# Recognition of a Helical Face on a Plant Translation Factor

The most distinctive feature of this site was a phenylalanine on a target helix, an aromatic ring exposed where a partner protein could cover it. Around it lay nonpolar side chains, a proline-containing loop and several charged residues, so a binder had to combine greasy contact with well-placed polar groups. The target was the beta subunit of eukaryotic translation initiation factor 2 from Brassicaceae, possibly one domain of it. The intact factor helps bring initiator tRNA to the ribosome.

Target sequence: MADESNEITEERFRMVLKIVRENIPEPAGDWLRRVIRLQTPQIVPEGEKKTAFVNFMDICNTMRRQPHHVSSFLRYGFGSRCSFDEQQRWVVLGRFKLENFEALLRRYVIEYVVCLICKSTDTILPKENRVFVLRCEKCGSRREAWQIPWK

The binder was a 74-residue helical miniprotein.

Starting binder sequence: QPSDENYDFIKYLEYIWKKMKKKDKRKLFSLLEQVAKTKDPKEIRKLYRKIIKLAAKTDPKAAAAEARFLAVIQ

This is the structural model for those sequences.
């Protein structure tokens, strides 16, 4: 076998770009609205140091995912402390913009909501043997989902 | 050459790859492979920052557009 592992052909480059493109082909907000009809996140300042995600619960319901799981992913992605307030808004320490929320939500939907095989959003995320597993109700596929680090 | 109105980061990478030196092409490919395998959003962001810095060696305007690139690719 020729030693082509150190030479990057145009064909090999296009192949890796195809894989990357499937993850990030367009702005995250547009992708979310097209793929899962997700509401636009309502992002407002909360004092001088925090950001509130006003319609967080509605968005979790649209994705059909548990609020604590979505919260854990967003907390990890922002790298900051979060909490729920008395109006059930999701509040994070730091000043973040809509684009930041939409980018993280796209990563969430790709990993935890959309079936890799058939692209259906008719999926569930049960916990099996302490691991979240994505099960597609349309095609029956099953895969272990990425485990969110605690820190 | 990406326009302000019609940016496509993947098309930009195809464009810049053709202009890059051979050793930089290898590094870009390696970074893209890591992006394809990585599911951690913090690591993906770090990898894309490295990709933008690498592209800036060939096309200095890439550094000025970093915020725009990161908004698209996160």
């Amino acid at each position: 076998m020729a030693d082509e592992s150190n030479e990057i052909t145009e064909e090999r480059f296009r192949m890796v770009l195809k894989i990357v493109r499937e993850n990030i082909p367009e702005p995250a907000g547009d992708w979310l609205r097209r793929v899962i009809r997700l509401q636009t996140p309502q992002i407002v300042p909360e004092g001088e140091k925090k950001t509130a995600f006003v319609n967080f619960m509605d968005i979790c319901n649209t994705m059909r995912r548990q609020p604590h799981h979505v919260s854990s992913f967003l907390r990890y992605g922002f790298g900051s402390r979060c909490s729920f307030d008395e109006q059930q808004r999701w509040v994070v320490l730091g000043r973040f913009k809509l684009e930041n929320f939409e980018a993280l939500l796209r990563r969430y939907v790709i990993e935890y909501v959309v079936c890799l095989i058939c692209k259906s959003t008719d999926t569930i995320l049960p916990k099996e043997n302490r691991v979240f597993v994505l099960r597609c109700e349309k095609c029956g596929s099953r895969r272990e989902a990425w485990q969110i680090p605690w820190k | 050459q990406p326009s302000d109105e019609n940016y496509d980061f993947i098309k930009y990478l195809e464009y810049i790859w053709k202009k890059m030196k051979k050793k930089d092409k290898r590094k870009l490919f390696s970074l893209l492979e890591q992006v394809a395998k990585t599911k951690d959003p913090k690591e993906i962001r770090k990898l894309y920052r490295k990709i933008i810095k690498l592209a800036a060696k060939t096309d200095p305007k890439a550094a000025a557009a970093e915020a725009r690139f990161l908004a698209v690719i996160q």

Every structure and every binding effect described here was computed, not measured.

The distinctive ring was target Phe13. In the starting model, binder residues Trp17, Leu28, Phe29 and Leu32 covered it, and the last two also reached target Val16. Binder Asp8 formed a salt bridge with target Arg21, while binder Lys39 paired with target Glu111. Binder Pro41 lay against target Phe73, Tyr76, Leu104 and Trp146. In each round below, one or two replacements were compared with the parent sequence, meaning the best design up to that point.

## 1. Glu14 to Trp

The single replacement was Glu14 to Trp in the binder's first helix, and its predicted affinity was lower than that of the parent sequence. Glu14 had rested against target Leu17, beside the Phe13 region. The variant's modelled placement was not dependable, so no new contacts could be assigned to Trp14. Tryptophan is much bulkier than glutamate, and the added size may have been hard to fit here. Glu14 was kept.

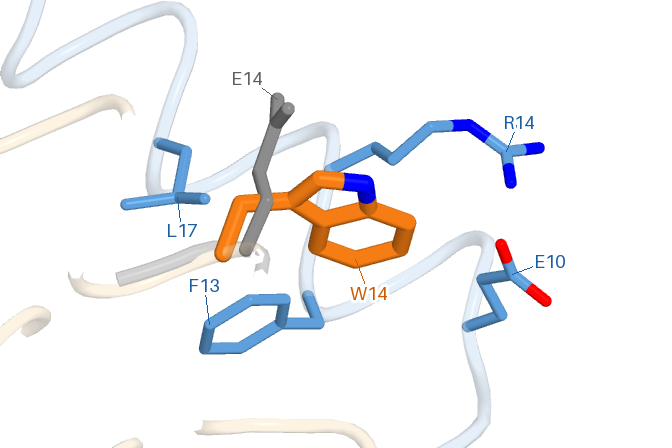
Close-up of Glu14 to Trp, with the old side chain gray, the new one orange and target residues including Phe13 and Leu17 blue; the variant is laid onto the earlier design's pose. In every panel, a dashed line is a polar contact in that particular model; a bond that most other predictions lack is treated as absent in the text.

## 2. Asp8 to Glu with Gln74 to Glu

Two replacements were made together: Asp8 to Glu in the first helix and Gln74 to Glu at the chain's end. The pair gave lower predicted affinity. Before the change, binder Asp8 formed a salt bridge with target Arg21, and binder Gln74 made only slight contact with target Ala103 and Arg107. Neither new glutamate had a reliable modelled position. Glutamate preserves the charge of aspartate but is longer, whereas at position 74 it introduced a new charge. The contacts could not show which change mattered, and neither was carried forward.

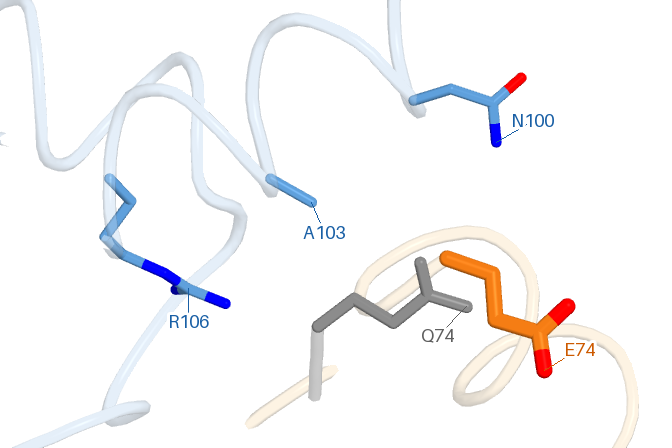
Close-up of Gln74 to Glu near target Asn100, Ala103 and Arg106, with the variant laid onto the earlier design's pose.

## 3. Asp8 to Gln with Ile73 to Leu

This round paired Asp8 to Gln with Ile73 to Leu, in the last helix. Predicted affinity was much higher, and both replacements entered the parent sequence. The salt bridge from binder Asp8 to target Arg21 was gone; Gln8 lay instead against target Leu104 and Arg107. Leu73 packed on target Pro27, where Ile73 had only grazed Ile24 and Arg106.

The whole binder also shifted. Its Ile44 met target Pro25, Ala65 met Trp146, and Glu66 formed a salt bridge with Arg107. In exchange, Leu28 left Phe13, Leu32 left Val16 and Lys39 left Glu111. The new contacts may have outweighed those lost, but the shares of the two replacements could not be separated.

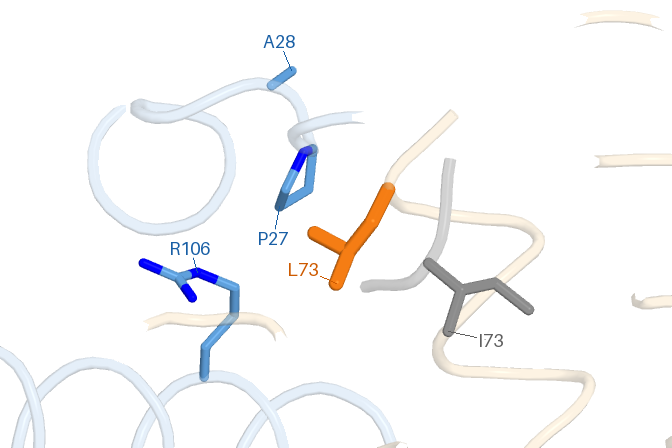
Close-up of Ile73 to Leu near target Pro27, Ala28 and Arg106, with the old binder laid onto the new pose.

## 4. Asp4 to Glu with Ala64 to Pro

Asp4 to Glu, near the start of the first helix, was combined with Ala64 to Pro in the last helix. Predicted affinity was much lower, so the parent sequence stood. Binder Asp4 had formed a salt bridge with target Arg21, while Ala64 had no steady target contact. The variant could not be placed with confidence. Proline commonly disrupts the interior of a helix, which offers a possible reason for the loss. The result did not show how Glu4 would behave alone.

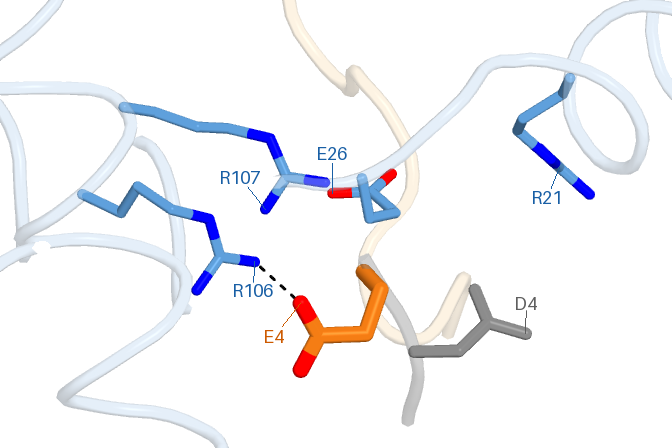
Close-up of Asp4 to Glu, with target Arg21, Glu26, Arg106 and Arg107 drawn.

## 5. Gln74 to Leu

Gln74 to Leu was tested alone, and predicted affinity was higher. The replacement was carried forward. Gln74 had no steady contact with the target, whereas Leu74 packed on target Pro25. Elsewhere, binder Leu32 regained Val16, Ile44 reached Asn23, and Leu73 formed a backbone-to-backbone hydrogen bond with Ala28 while giving up its contact with Pro27. A nonpolar side chain probably suited the proline surface better than glutamine's polar amide.

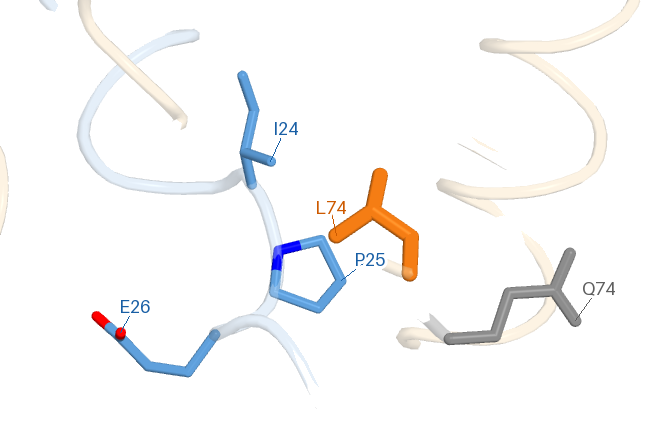
Close-up of Gln74 to Leu beside target Ile24, Pro25 and Glu26.

## 6. Glu66 to Arg with Arg68 to Leu

Here two charged residues of the last helix changed together, Glu66 to Arg and Arg68 to Leu. Predicted affinity fell to a much lower level. In the parent sequence, binder Glu66 formed a salt bridge with target Arg107. Binder Arg68 formed another with target Glu111 and packed on Leu116 and Arg143, despite the like charge of the latter. The variant had no trustworthy placement. Arg66 would have put positive charge where a negative group had met an arginine, and Leu68 could not form a salt bridge; their separate effects remained unknown. Both original residues stayed.

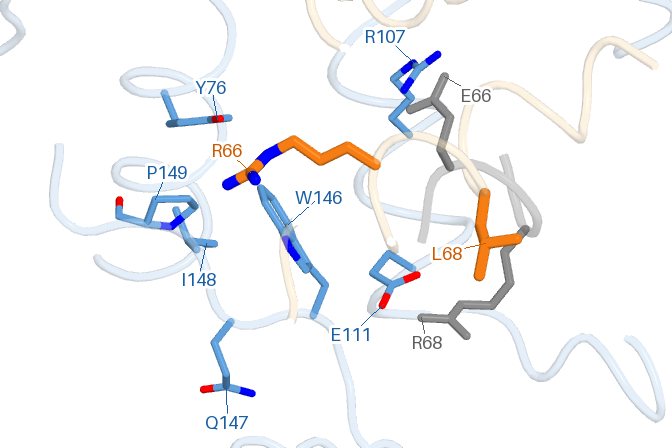
Close-up of Arg68 to Leu and Glu66 to Arg near target Arg107, Glu111 and Trp146, with the variant laid onto the earlier design's pose.

## 7. Lys39 to Gln with Leu74 to Ile

The replacements were Lys39 to Gln, in a loop, and Leu74 to Ile. Predicted affinity was essentially unchanged, and the parent sequence was retained. Binder Lys39 had only brushed target Asn23, and Gln39 had no steady contact. Ile74 lost the packing of Leu74 on target Pro25. Binder Ile44 also left Asn23, and the backbone hydrogen bond from Leu73 to Ala28 disappeared. These losses did not explain the even result, although leucine and isoleucine are alike in size and polarity.

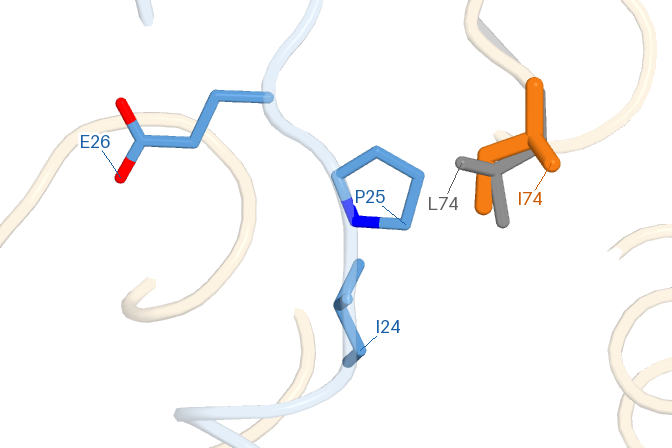
Close-up of Leu74 to Ile near target Ile24, Pro25 and Glu26.

## 8. Thr38 to Asn with Arg68 to Tyr

Thr38 to Asn in the loop accompanied Arg68 to Tyr in the last helix, and the outcome was much lower predicted affinity. Binder Thr38 had made slight contact with target Asn23. Arg68 had its salt bridge with target Glu111 and its packing on Leu116 and Arg143. No confident new contacts could be described for either replacement. Tyrosine can pack but lacks arginine's positive charge, so the lost pairing with Glu111 may have contributed. Because Thr38 changed too, the result was not proof. Neither replacement was kept.

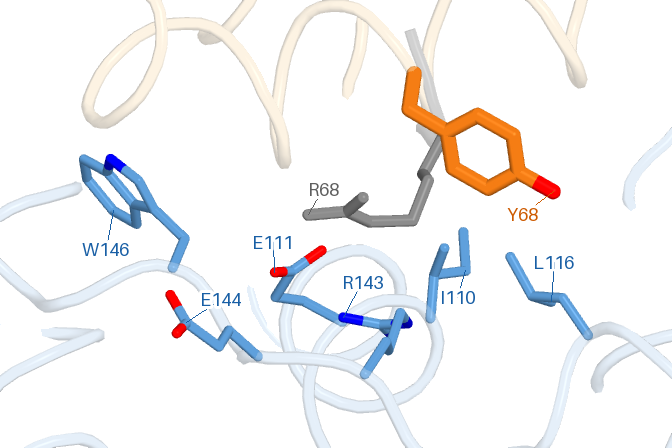
Close-up of Arg68 to Tyr near target Glu111, Leu116 and Arg143, with the variant laid onto the earlier design's pose.

## 9. Lys11 to Ile

With Lys11 to Ile as the sole replacement, predicted affinity held level, and Lys11 remained in the parent sequence. This first-helix lysine had used its side chain to hydrogen-bond to the backbone of target Tyr76 and Gly77. Ile11 instead packed on Phe73, Tyr76, Gly77, Leu104 and Trp146.

The pose shifted as well. Binder Phe9 gained a backbone hydrogen bond to target Arg107 and Tyr12 reached Trp146, but Glu14 came near the like-charged Glu10. Binder Glu5 lost Pro27 and its salt bridges with Arg106 and Arg107. Nonpolar packing by isoleucine may have offset the lost polar contacts.

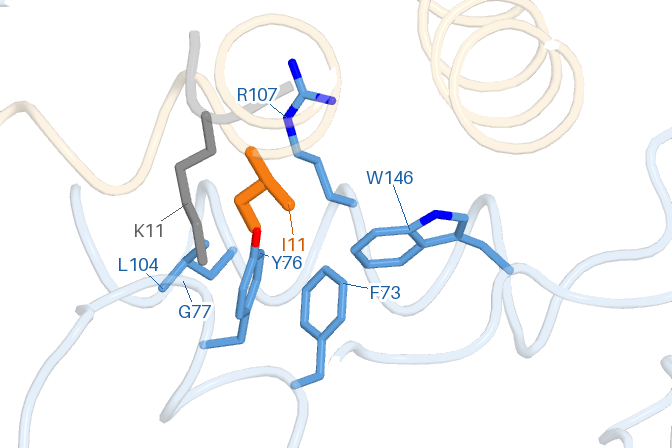
Close-up of Lys11 to Ile near target Phe73, Tyr76, Leu104 and Trp146, with the old binder laid onto the new pose.

## 10. Gln8 to Trp with Ala62 to Ile

Gln8 to Trp and Ala62 to Ile both introduced larger nonpolar side chains. Predicted affinity was much lower, and the parent sequence was unchanged. Trp8 kept Gln8's contacts with target Leu104 and Arg107 and added Phe73, Tyr76, Gly77 and Trp146. Ile62 packed on Trp146, which Ala62 had hardly met.

Elsewhere, binder Glu5 lost its salt bridge with Arg107, Lys11 its hydrogen bond to the backbone of Gly77, and Phe69 its packing on Glu111. The added bulk may have cost more in displaced partners than it gained in surface, though the pair could not be untangled.

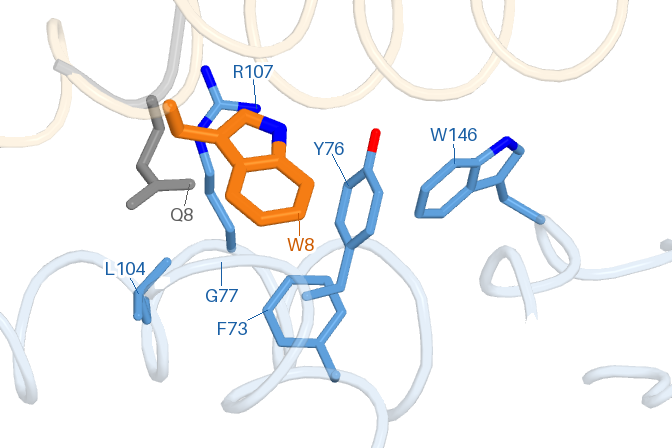
Close-up of Gln8 to Trp near target Phe73, Tyr76, Leu104 and Trp146.

## 11. Phe69 to Asp

Phe69 to Asp stood alone in this round, and it made predicted affinity much lower. In the last helix, binder Phe69 had packed on target Arg107, Ile110 and Glu111. The model gave no dependable position for Asp69. Aspartate is small and negatively charged, so it was probably a poor substitute for an aromatic ring beside Ile110, and an unfavorable neighbor for Glu111. Phe69 remained.

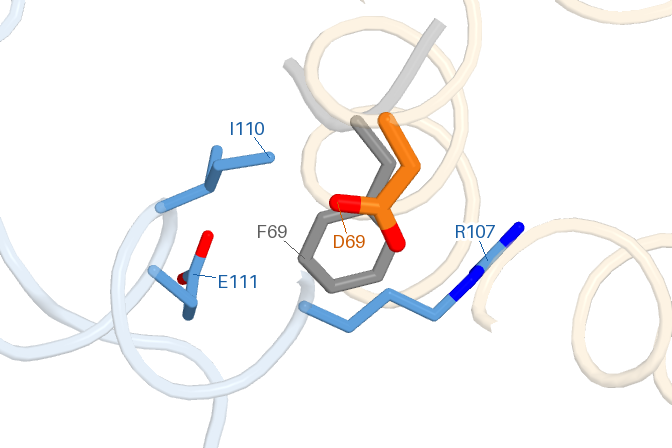
Close-up of Phe69 to Asp near target Arg107, Ile110 and Glu111, with the variant laid onto the earlier design's pose.

## 12. Tyr7 to His

Replacing Tyr7 with His left predicted affinity about where it was. Binder Tyr7, in the first helix, had packed on target Arg21; His7 had no steady contact. Binder Gln8 gained contact with Gly77, while Glu5 lost Pro27. The contact with Arg21 seemed to contribute little, since losing it had no clear predicted cost. The parent sequence kept Tyr7.

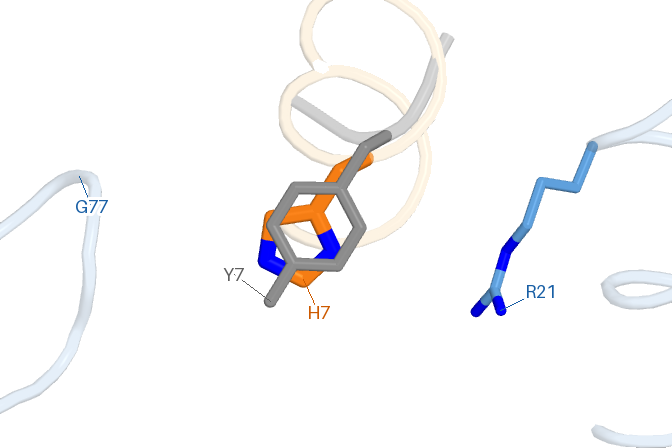
Close-up of Tyr7 to His near target Arg21 and Gly77.

## 13. Asp4 to Glu

Asp4 to Glu returned, this time alone and in a parent sequence that already contained Leu74. Predicted affinity was much higher, and Glu4 was carried forward. Asp4 had packed on target Glu99; Glu4 packed on Glu99, Asn100 and Ala103 and hydrogen-bonded to Asn100.

Binder Asn6 gained a side-chain hydrogen bond to the backbone of Val20, Ile10 packed on Val20, and Pro41 formed a backbone-to-backbone hydrogen bond with Glu26. Against this, Glu5 lost Pro27, Lys11 lost the backbone of Tyr76 and Tyr48 lost Ile24. Glutamate's extra length probably helped it reach Asn100.

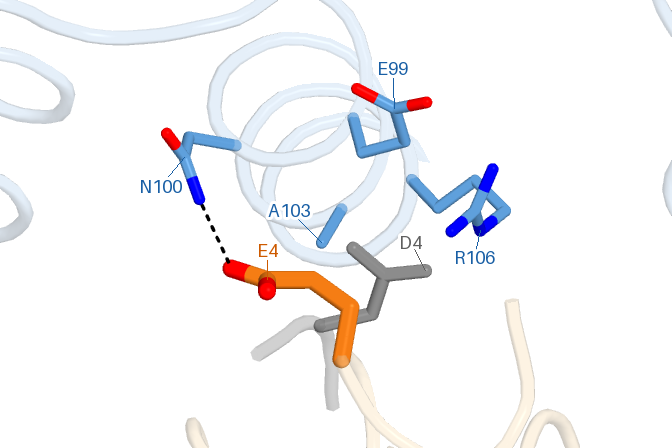
Close-up of Asp4 to Glu near target Glu99, Asn100, Ala103 and Arg106.

## 14. Glu4 to Asn

The new glutamate was then itself replaced, Glu4 to Asn, and predicted affinity was much lower. Asn4 only skimmed target Asn100, losing the hydrogen bond and the packing on Glu99 and Ala103. Binder Asn6 and Ile10 lost their contacts with Val20, and Val35 lost a backbone hydrogen bond to Asn23. Lys11 and Tyr48 regained the backbone of Tyr76 and Ile24, respectively. Asparagine is shorter than glutamate, which may explain its weaker reach. Glu4 stayed.

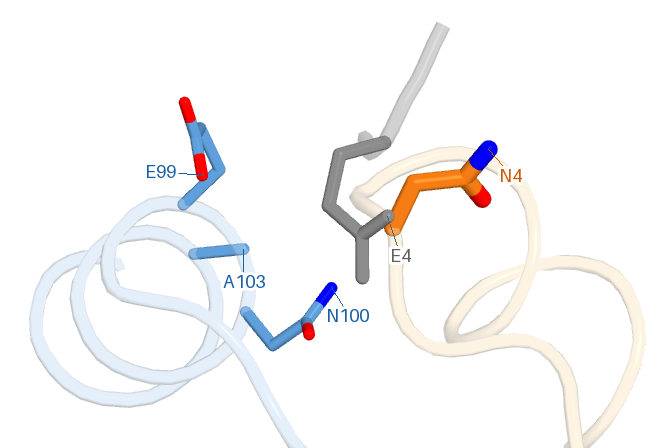
Close-up of Glu4 to Asn near target Glu99, Asn100 and Ala103.

## 15. Phe9 to Asn

Phe9 to Asn, one residue beyond Gln8, gave much lower predicted affinity. Phe9 had scarcely met target Arg107. Asn9 actually gained polar contacts: a hydrogen bond to Glu26 and a backbone hydrogen bond to Arg107.

As the pose shifted, however, binder Glu4 lost all its contacts with Glu99, Asn100 and Ala103. Tyr12 reached Trp146, and Glu14 touched Phe13 but approached like-charged Glu10. Losing the Glu4 contacts may have outweighed these gains. The parent sequence kept Phe9.

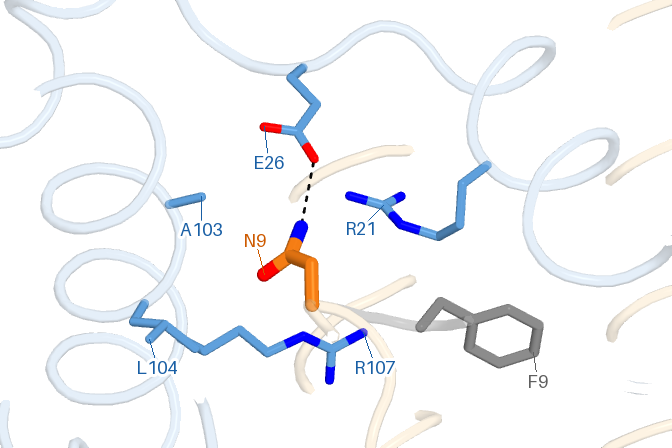
Close-up of Phe9 to Asn near target Glu26, Ala103, Leu104 and Arg107, with the old binder laid onto the new pose.

## 16. Trp17 to Ile

The replacement was Trp17 to Ile, and predicted affinity was much lower. Binder Trp17 had packed on target Ile8 and Phe13 and hydrogen-bonded to Glu10. Ile17 merely touched Ile8. Binder Leu13 also lost Leu17, Pro41 lost its backbone hydrogen bond with Glu26, and Lys42 lost its packing on Glu26. A new salt bridge from binder Glu33 to target Arg12 did not compensate. Isoleucine lacks both the broad aromatic surface and the hydrogen-bonding ability of tryptophan, a likely reason for the loss. Trp17 was retained.

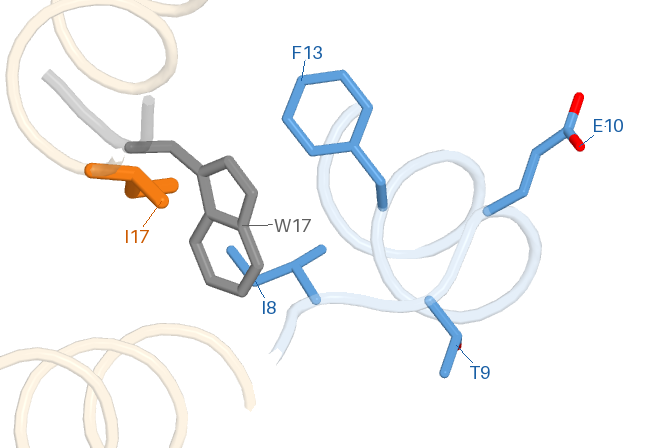
Close-up of Trp17 to Ile near target Ile8, Thr9, Glu10 and Phe13.

## 17. Gln8 to Asn with Ala65 to Gly

Gln8 to Asn shortened a first-helix side chain, and Ala65 to Gly removed one from the last helix. Together they gave much lower predicted affinity. Binder Gln8 had packed on target Leu104 and Arg107, and Ala65 on Trp146. The variant's position was too uncertain to describe replacement contacts. Both changes removed side-chain bulk, and glycine also tends to loosen helices; either could have contributed. The parent sequence kept both residues.

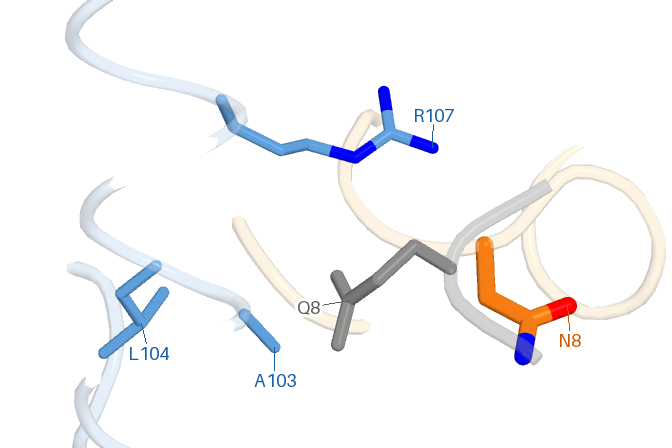
Close-up of Gln8 to Asn near target Ala103, Leu104 and Arg107.

## 18. Lys11 to Thr

Position 11 was changed again, now from Lys to Thr, and predicted affinity was lower. Binder Lys11 had been hydrogen-bonding to the backbone of target Gly77; Thr11 packed on Arg107 instead. The pose shifted, with Ile10 reaching Tyr76 and Tyr12 reaching Trp146, while Glu14 neared like-charged Glu10. Glu4 lost Glu99, Asn100 and Ala103. Threonine has neither lysine's length nor as much nonpolar surface as isoleucine, which may be why it did not match either. Lys11 stayed.

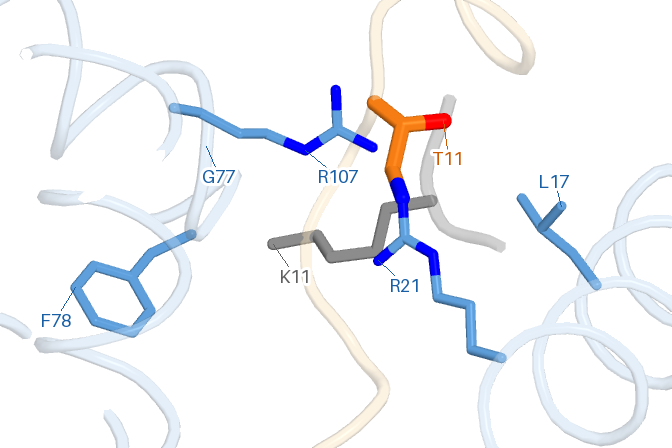
Close-up of Lys11 to Thr near target Leu17, Arg21, Gly77 and Arg107.

## 19. Pro41 to Leu

Pro41 to Leu, at the start of the third helix, gave lower predicted affinity. Binder Pro41 had packed on target Pro25 and Glu26 and formed a backbone-to-backbone hydrogen bond with Glu26. Leu41 kept only the packing on Pro25. Binder Thr38 also lost its backbone hydrogen bond to Asn23, and Ile44 its contact with Ile24. Proline restricts the backbone more than leucine does, and that may have helped hold this segment in place. Pro41 was retained.

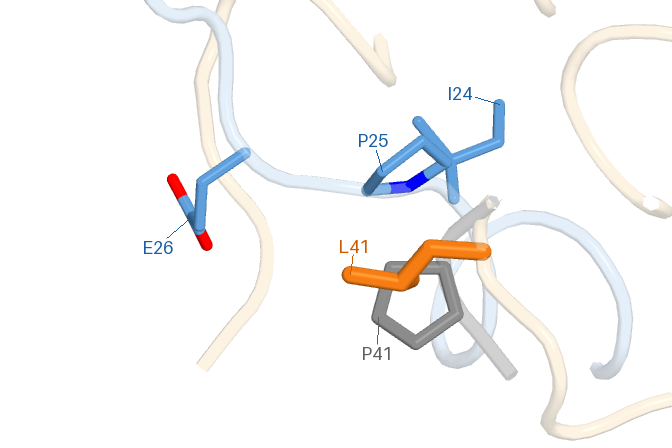
Close-up of Pro41 to Leu near target Ile24, Pro25 and Glu26.

## The resulting binder

The best design was the parent sequence from round 13. It differed from the start by Asp4 to Glu, Asp8 to Gln, Ile73 to Leu and Gln74 to Leu, and its predicted affinity was much higher than the starting binder's.

Final binder sequence: QPSEENYQFIKYLEYIWKKMKKKDKRKLFSLLEQVAKTKDPKEIRKLYRKIIKLAAKTDPKAAAAEARFLAVLL

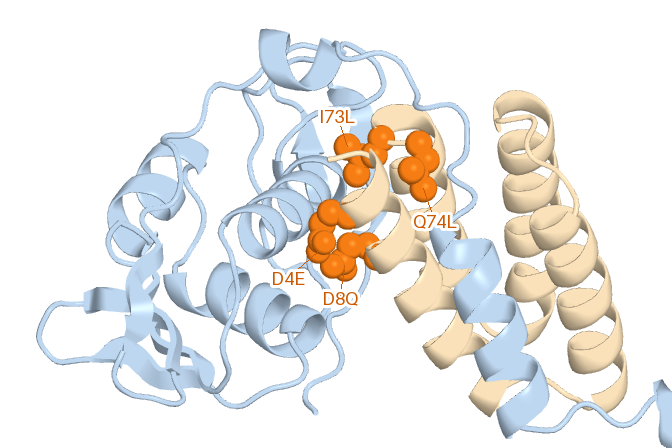
The whole final complex, with the target pale blue, the binder pale orange and the side chains that differ from the start shown as orange spheres.

## What this target wanted from a binder

The predictions favored a broad nonpolar center framed by specific polar contacts. Binder Trp17, Phe29 and Leu32 covered target Phe13 and its neighbors. Of these, only Trp17 was tested, and isoleucine was a poor stand-in for its large aromatic group. Phe69 served the other side of the site, against Arg107, Ile110 and Glu111, where aspartate was strongly disfavored.

At position 4, the predictions favored glutamate, long enough to reach Asn100; aspartate and asparagine did less well in the later parent sequence. The early failure of Glu4 came with a helix proline and a different residue 74, so it did not contradict this. At position 8, glutamine looked best, a neutral side chain of middling size, but every test there included a second replacement. Position 11 accepted lysine or isoleucine about equally, and threonine less well.

Near target Pro25, a nonpolar residue at position 74 was favored over glutamine, with leucine and isoleucine not clearly distinguished. Pro41 was favored over leucine beside Pro25 and Glu26. Glu66 and Arg68 paired with target Arg107 and Glu111, and keeping those charges seemed prudent, although they were never tested one at a time.

The predictions advised against judging a replacement by its own new contacts alone. Trp8 and Asn9 each gained some, yet their variants lost contacts elsewhere and ranked far below the parent sequence. A good replacement here suited its own pocket and left the rest of the interface in place.